# Reading a binder interface on a PfkB carbohydrate kinase

The binder covered a surface made of an exposed strand edge, flanking helices and several loops. The target was a PfkB domain-containing carbohydrate kinase from Lactobacillaceae, and the binder was an 87-residue miniprotein.

Target sequence: MSRVVTFGEVLLRLSPDVGTRILQANKLAVNYGGSEANVASSLALLGDNATLVSKVPDNMLGKAAVKTFRGLGVDTSQIKIGGQRLGIYFFEKGASVRGTKVIYDRNNSSFATCDDSEFDWKVILKDADYFYFSGITAAISDKLRKLLIDAVKFS

Starting binder: GLSVEEFKKRPYDVLIKNGKVTAIPGPRNPDSGIIIILRDPDGDILIPQVSDPDDPDDEEDSLTPEEALASPVVMTVDELIELLEKL

Co-folded model of the target and the binder:
Amino acid sequence: MSRVVTFGEVLLRLSPDVGTRILQANKLAVNYGGSEANVASSLALLGDNATLVSKVPDNMLGKAAVKTFRGLGVDTSQIKIGGQRLGIYFFEKGASVRGTKVIYDRNNSSFATCDDSEFDWKVILKDADYFYFSGITAAISDKLRKLLIDAVKFS
Amino acid sequence: GLSVEEFKKRPYDVLIKNGKVTAIPGPRNPDSGIIIILRDPDGDILIPQVSDPDDPDDEEDSLTPEEALASPVVMTVDELIELLEKL
């Protein structure tokens, strides 16, 4: 059993039914995801100790996201609450000859606007066996890139 | 190492253990990718992400598990910090 710390954005995933395009949809299925959140969830389901480090807004979407990952067995104690909004991605599952499409609406999310004072990496990474992130997180903002560099220094 | 240009070209899955960085190329949309967790007999893990076989035409690079694992990049923490500083 390993302790894995992941750092990345939690996103609201909105999907039409399989075979339906976003343009034609009148309803969307709600899920919560994000590359590093999905990794943490997968690790927790396999019996590892996964800590997801992120930030979500102080609203029902942030609460639902945290509840979702906690219910999957993820350690959500390092998900900060604040900022303005949960980022969104629309996920159009491919069908027949049409491929899967992803549309992001994540500008100025709670995670994208977090600053380097919000995460105490010395505490968060103290007993971590692994630290994981996707390169997409390094590209979100200069502040996140700097914060990620700080985390890497403690790894 | 891994160049700034290559790191910007597609998201890498970056995993750090005991100062050793392992970076594996991933799909352009990692939020929709398939996560694979590999565990060797010593308990060490790798976490490649690969393209969903139903991925949209808008992705220029599809990655199979074989392609993602063909050339993992190993580097030090200091090399990773230098790379991130140059972005």

All structures and binding outcomes here were computed, not measured. Each round mutated the running best and was compared with it. Residues belong to the binder unless labelled as the target's.

## Round 1: P11A + D44N

Loop residue P11 packed on target G135 and I136, and D44 hydrogen-bonded to target Y130. Predicted binding was unchanged, and the starting design remained the running best. Both replacements only grazed their partners, suggesting that neither original contact was essential.

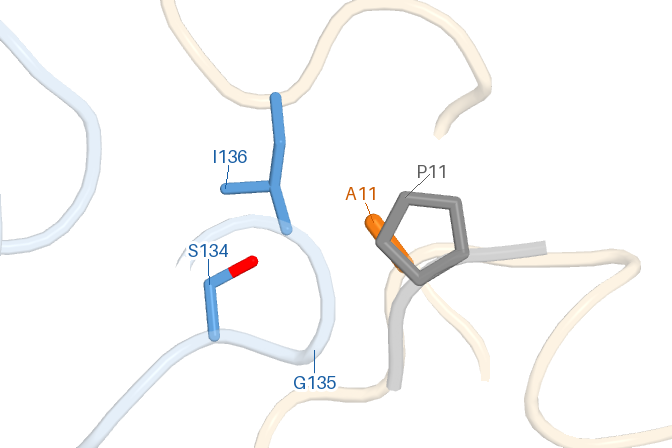
P11A beside target S134, G135 and I136, with the old side chain gray, the new one orange and target residues blue. Only one of the repeated predictions is pictured each time, with dashes for its possible hydrogen bonds; the text goes by what most predictions agree on, which may be fewer bonds.

## Round 2: I35A + L80A

Strand residue I35 lay against target N38 and V39, and helical L80 against target F133 and V152. The calculation had no clear preference. A35 still reached target V39, while A80 only brushed target V152, so bulk seemed dispensable at both sites.

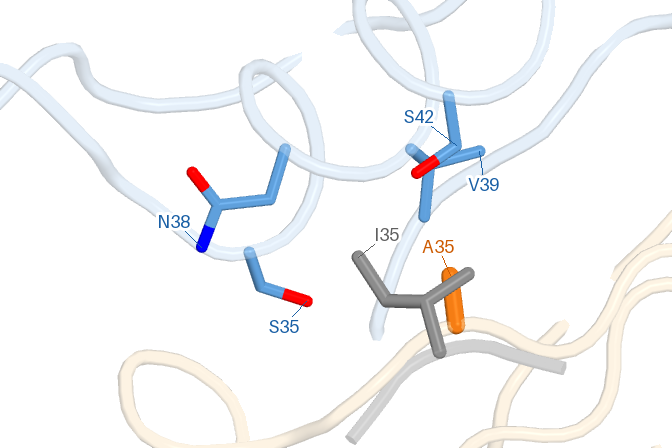
I35A near target N38 and V39.

## Round 3: L15I + D52P

L15, on the first strand, packed on target Y130 and Y132, and loop residue D52 formed a salt bridge with target K93. Predicted binding stayed about level. Isoleucine kept both tyrosine contacts. Proline lost the bridge, which apparently contributed little, as is common for exposed ion pairs.

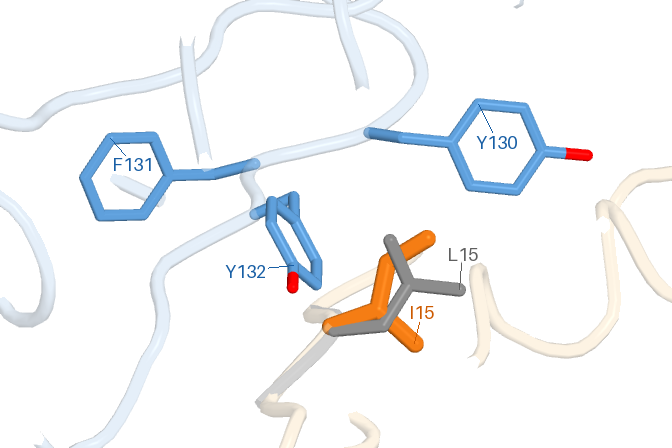
L15I beside target Y130 and Y132.

## Round 4: P30Y + L84M

Loop residue P30 rested on target S35 and I136. Helical L84 packed on target I149 and made a backbone hydrogen bond to target R145. Predicted binding was reduced. Both replacements touched more of the target, but D31 lost its packing on target Y104 and its salt bridge to target R106. A bulky neighbor may have unseated it.

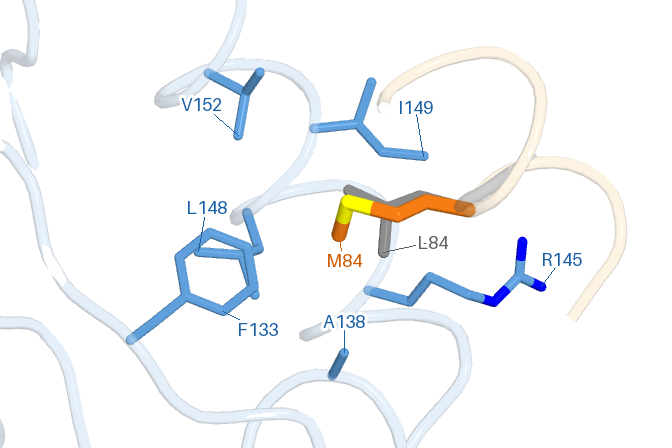
L84M among target F133, R145, L148 and I149.

## Round 5: G43L + P56Y

G43 scarcely reached target S2 and Y130, while loop residue P56 lay on target G99. The pair was disfavored by the calculation. L43 packed on target Y130, Y56 found no lasting partner, and the binder shifted, pulling P30 off target S35 and I136. Replacing glycine or proline changes backbone preferences, which might explain the movement.

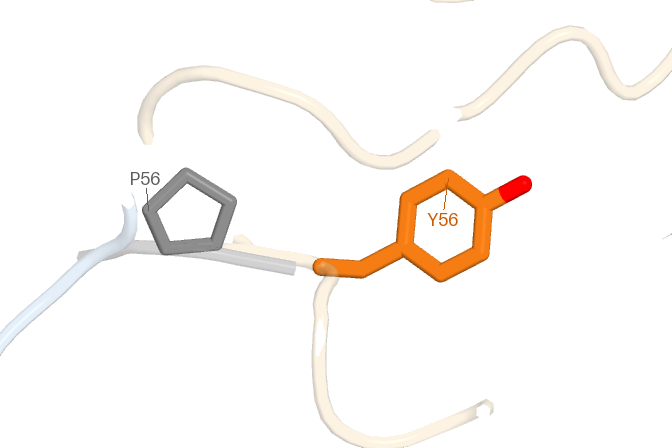
P56Y, with the old binder laid onto the new pose and no target residue close enough to draw.

## Round 6: L15M + I16F

L15 touched target Y130 and Y132. I16 paired its backbone with target F131 and packed on target F131, V152 and S155. Predicted binding was reduced. Both replacements kept the same partners, so the contacts did not explain the loss.

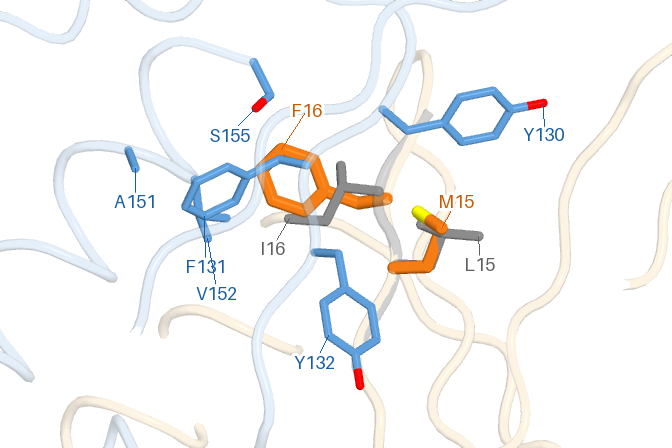
L15M + I16F beside target Y130, F131, Y132 and V152.

## Round 7: D31F + D55T

Loop residue D31 hydrogen-bonded to target S35, Y89 and Y104 and formed a salt bridge with target R106. D55 skimmed target G99 and T100. The calculation disfavored the change. F31 packed on target L11, G34, Y89 and Y104 but made none of the polar bonds, and T55 had no persistent contact. The pocket probably suited a carboxylate better than a nonpolar ring.

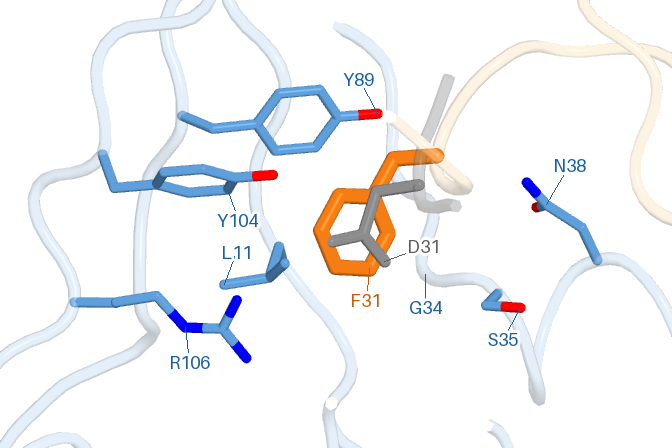
D31F among target S35, Y89, Y104 and R106.

## Round 8: D13W + I45L

D13 packed on and hydrogen-bonded to target Y132, while I45 packed on target Y130 and bonded to it through its backbone. Predicted binding was reduced. L45 preserved its contacts. W13 reached target S134 but lost the hydrogen bond, and both P30 and Q49 lost contacts with target S35, possibly through crowding by the large ring.

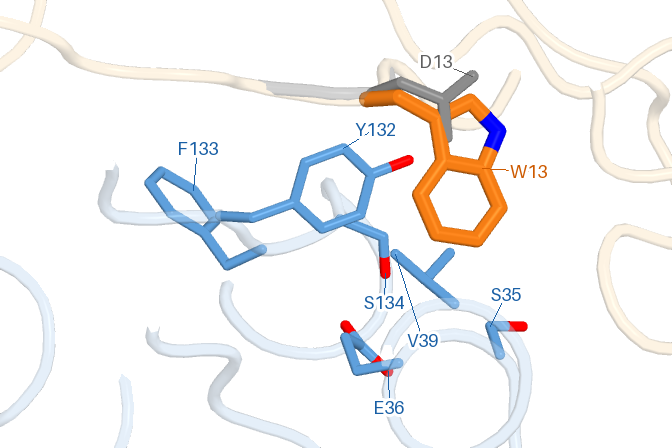
D13W near target S35, Y132 and S134.

## Round 9: L15N + I47Q

L15 lay on the two target tyrosines, and strand residue I47 on target V39, L43 and Y132. This pair was disfavored by the calculation. N15 retained only target Y130, Q47 held no steady contact, and Q49 lost its hydrogen bonds to target S35 and Y132. An amide at 47 was plausibly a poor match for this hydrophobic patch.

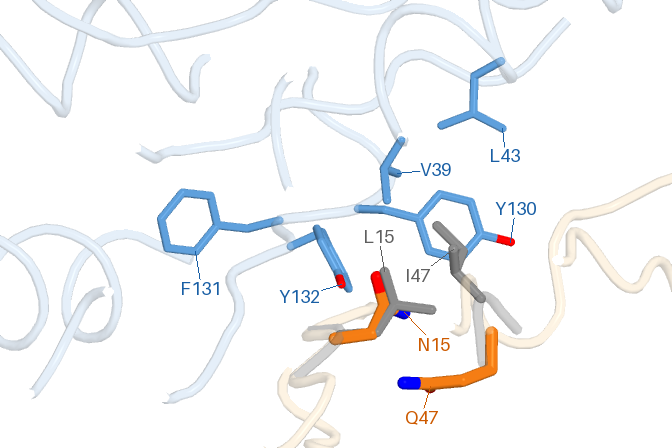
L15N + I47Q near target V39, L43, Y130 and Y132.

## Round 10: P30D + I47M

P30 touched target S35 and I136, and I47 covered the hydrophobic patch. Predicted binding was reduced. D30 took over bonds to target S35, Y104 and R106, but sat near the like charge of target E36, while D31 lost hydrogen bonds. M47 left the patch despite being nonpolar, hinting that shape mattered there too.

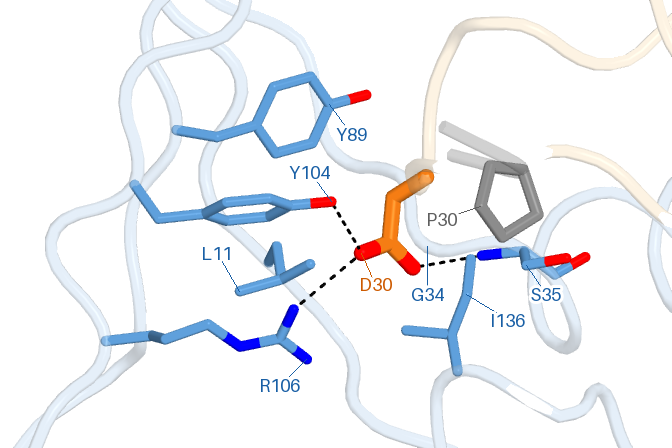
P30D among target S35, Y104, R106 and I136.

## Round 11: D55I + L80F

D55 lightly touched target G99 and T100, and L80 packed on target F133 and V152. Predicted binding was essentially unchanged. I55 settled against target T100, and F80 kept leucine's partners. Having accepted both alanine and phenylalanine, position 80 looked tolerant of size.

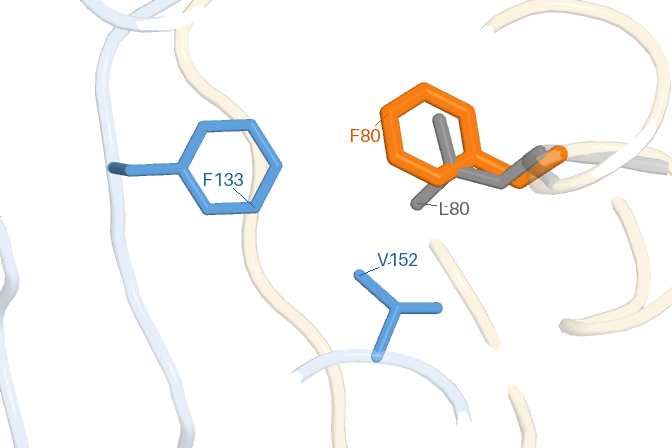
L80F against target F133 and V152.

## Round 12: R39L + L84D

Strand residue R39 formed a salt bridge with target D48, and L84 contacted target R145 and I149. The calculation strongly disfavored this pair. No reliable pose emerged, so new contacts could not be read. Removing the bridge or putting a charge against a nonpolar surface could each have contributed.

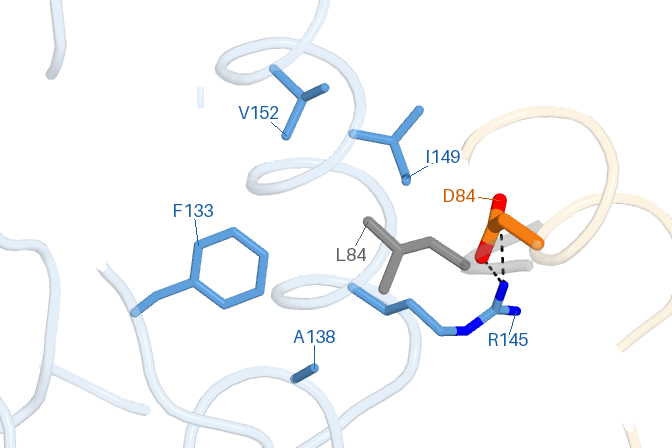
L84D near target F133, R145 and I149.

## Round 13: D13S + K86N

D13 packed on and hydrogen-bonded to target Y132, whereas helical K86 had no lasting target contact. Predicted binding was improved, and this design became the running best. S13 kept both interactions, and N86 stayed off the target. A small neutral hydroxyl may be easier to bury than a carboxylate, although neither mutation was tested alone.

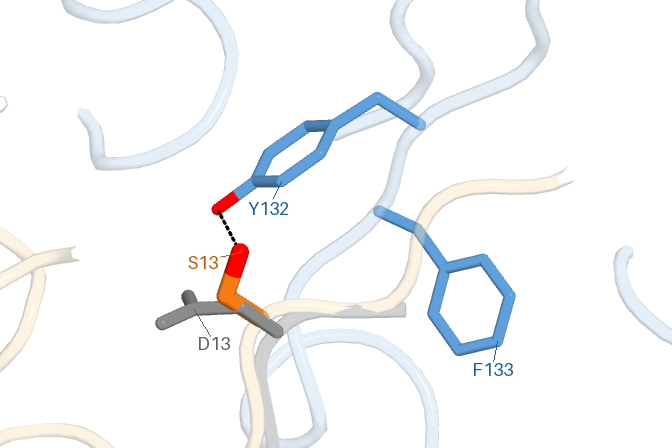
D13S beside target Y132 and F133.

## Round 14: L15T + I81R

L15 packed on target Y130 and Y132, and helical I81 on target V152 and K153. Predicted binding was about the same. T15 touched only target Y130, R81 lay against target I149 and K153, and R39 lost its bridge to target D48. Neither that bridge nor position 15's second tyrosine contact appeared essential, pointing toward L84D in round 12 and I47Q in round 9.

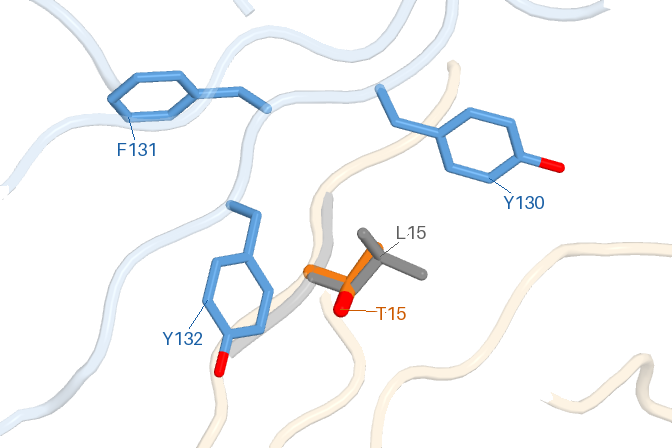
L15T near target Y130 and Y132.

## Round 15: N29M + I45R

Loop residue N29 touched target V102 and hydrogen-bonded to target Y104, while I45 held target Y130. Predicted binding was greatly reduced. M29 lost contact. R45 left target Y130 to bond with target S2 and D48, while R39 lost its bridge and I47 came off target Y132. The new polar bonds probably could not offset the disrupted packing.

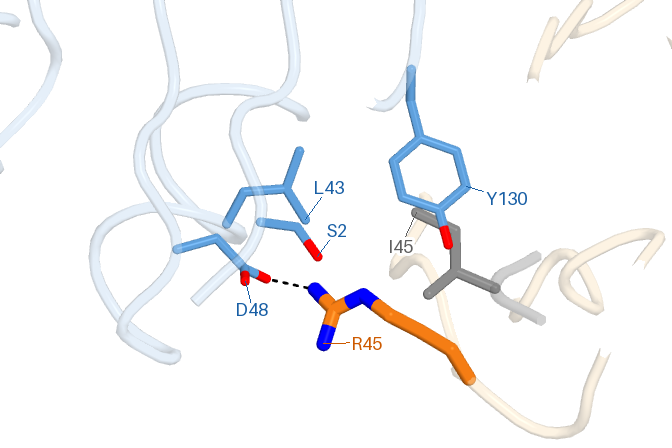
I45R near target S2, D48 and Y130, with the old binder laid onto the new pose.

## Round 16: I37R + D52E

Strand residue I37 packed on target S42, L43 and L46, and D52 paired with target K93. The change was disfavored by the calculation. R37 only grazed target L46, E52 lost the bridge, and contacts around P30 and D31 rearranged. Since round 3 had tolerated losing that bridge, arginine on a leucine-rich helix face was the likelier cause.

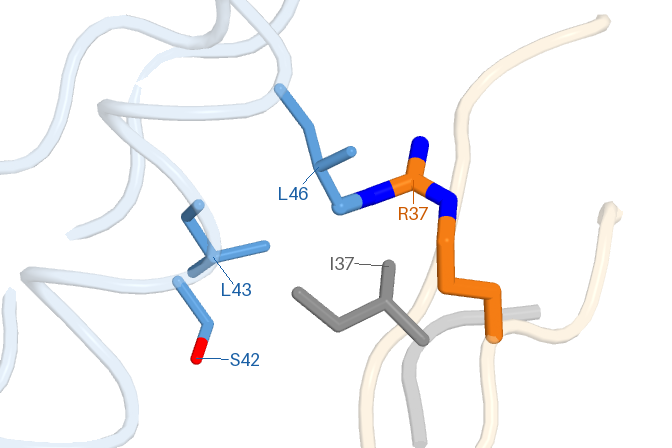
I37R beside target S42, L43 and L46.

## Round 17: P41E + P48A

Neither loop residue P41 nor strand residue P48 touched the target steadily. The pair was favored by the calculation and became the running best, retaining D13S + K86N. The replacements also stayed off the target, but Q49 gained a hydrogen bond to the backbone of target S35, while N29 lost its bond to target Y104. Removing a proline may have relaxed the strand, an indirect effect the contacts could not establish.

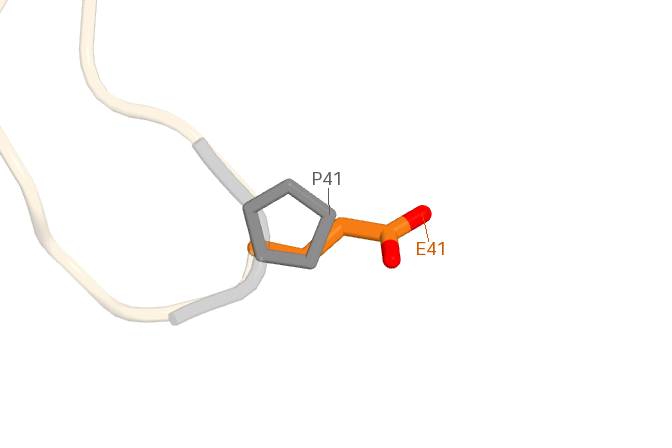
P41E, with no target residue close enough to draw.

## Round 18: P11Y + D57E

P11 packed on target G135 and I136, and loop residue D57 just reached target T100. Predicted binding was unchanged. Y11 kept proline's partners, and E57 had no stable contact. Like alanine earlier, tyrosine suggested that position 11 was permissive.

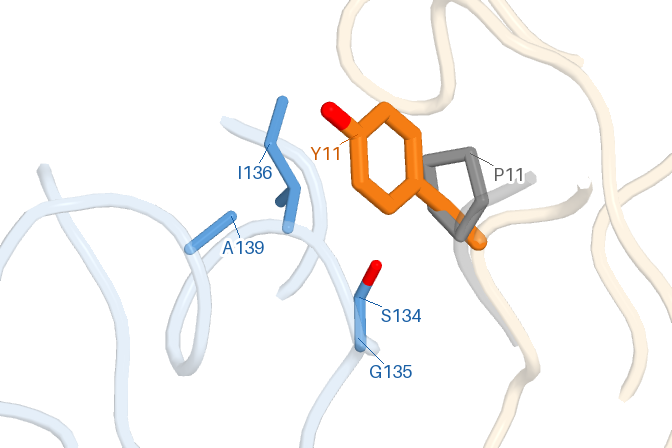
P11Y near target G135 and I136.

## The final design and the target's preferences

The overall best came from round 17 and carried D13S + P41E + P48A + K86N. Its predicted binding was improved over the start, with a confidently modelled interface.

Final binder: GLSVEEFKKRPYSVLIKNGKVTAIPGPRNPDSGIIIILRDEDGDILIAQVSDPDDPDDEEDSLTPEEALASPVVMTVDELIELLENL

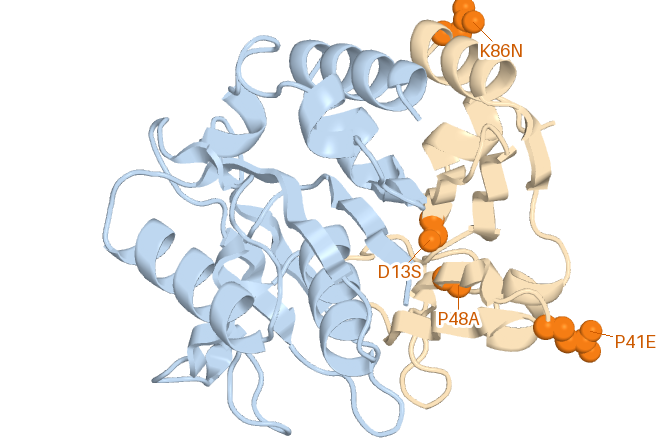
The final complex, with the target pale blue, the binder pale orange and side chains that differ from the start as orange spheres.

In the model, the backbones of Y12, V14 and I16 paired with target G135, F133 and F131. Around this strand, the predictions favored nonpolar packing: isoleucine at 37 against target L43 and L46, at 45 against target Y130 and at 47 against target V39 and Y132, with leucine at 84 against target I149. They also favored D31 in the polar pocket of target S35, Y89, Y104 and R106, with P30 beside it, and a small hydrogen-bonding side chain at 13.

Positions 11, 35, 52, 80 and 81 appeared forgiving, and 15 accepted isoleucine or threonine. Because mutations came in pairs, these assignments remained inferences. The predictions weighed against charges on the hydrophobic patches, aromatic rings at 13, 16, 30 or 31, and new contacts gained at the expense of the D31 network.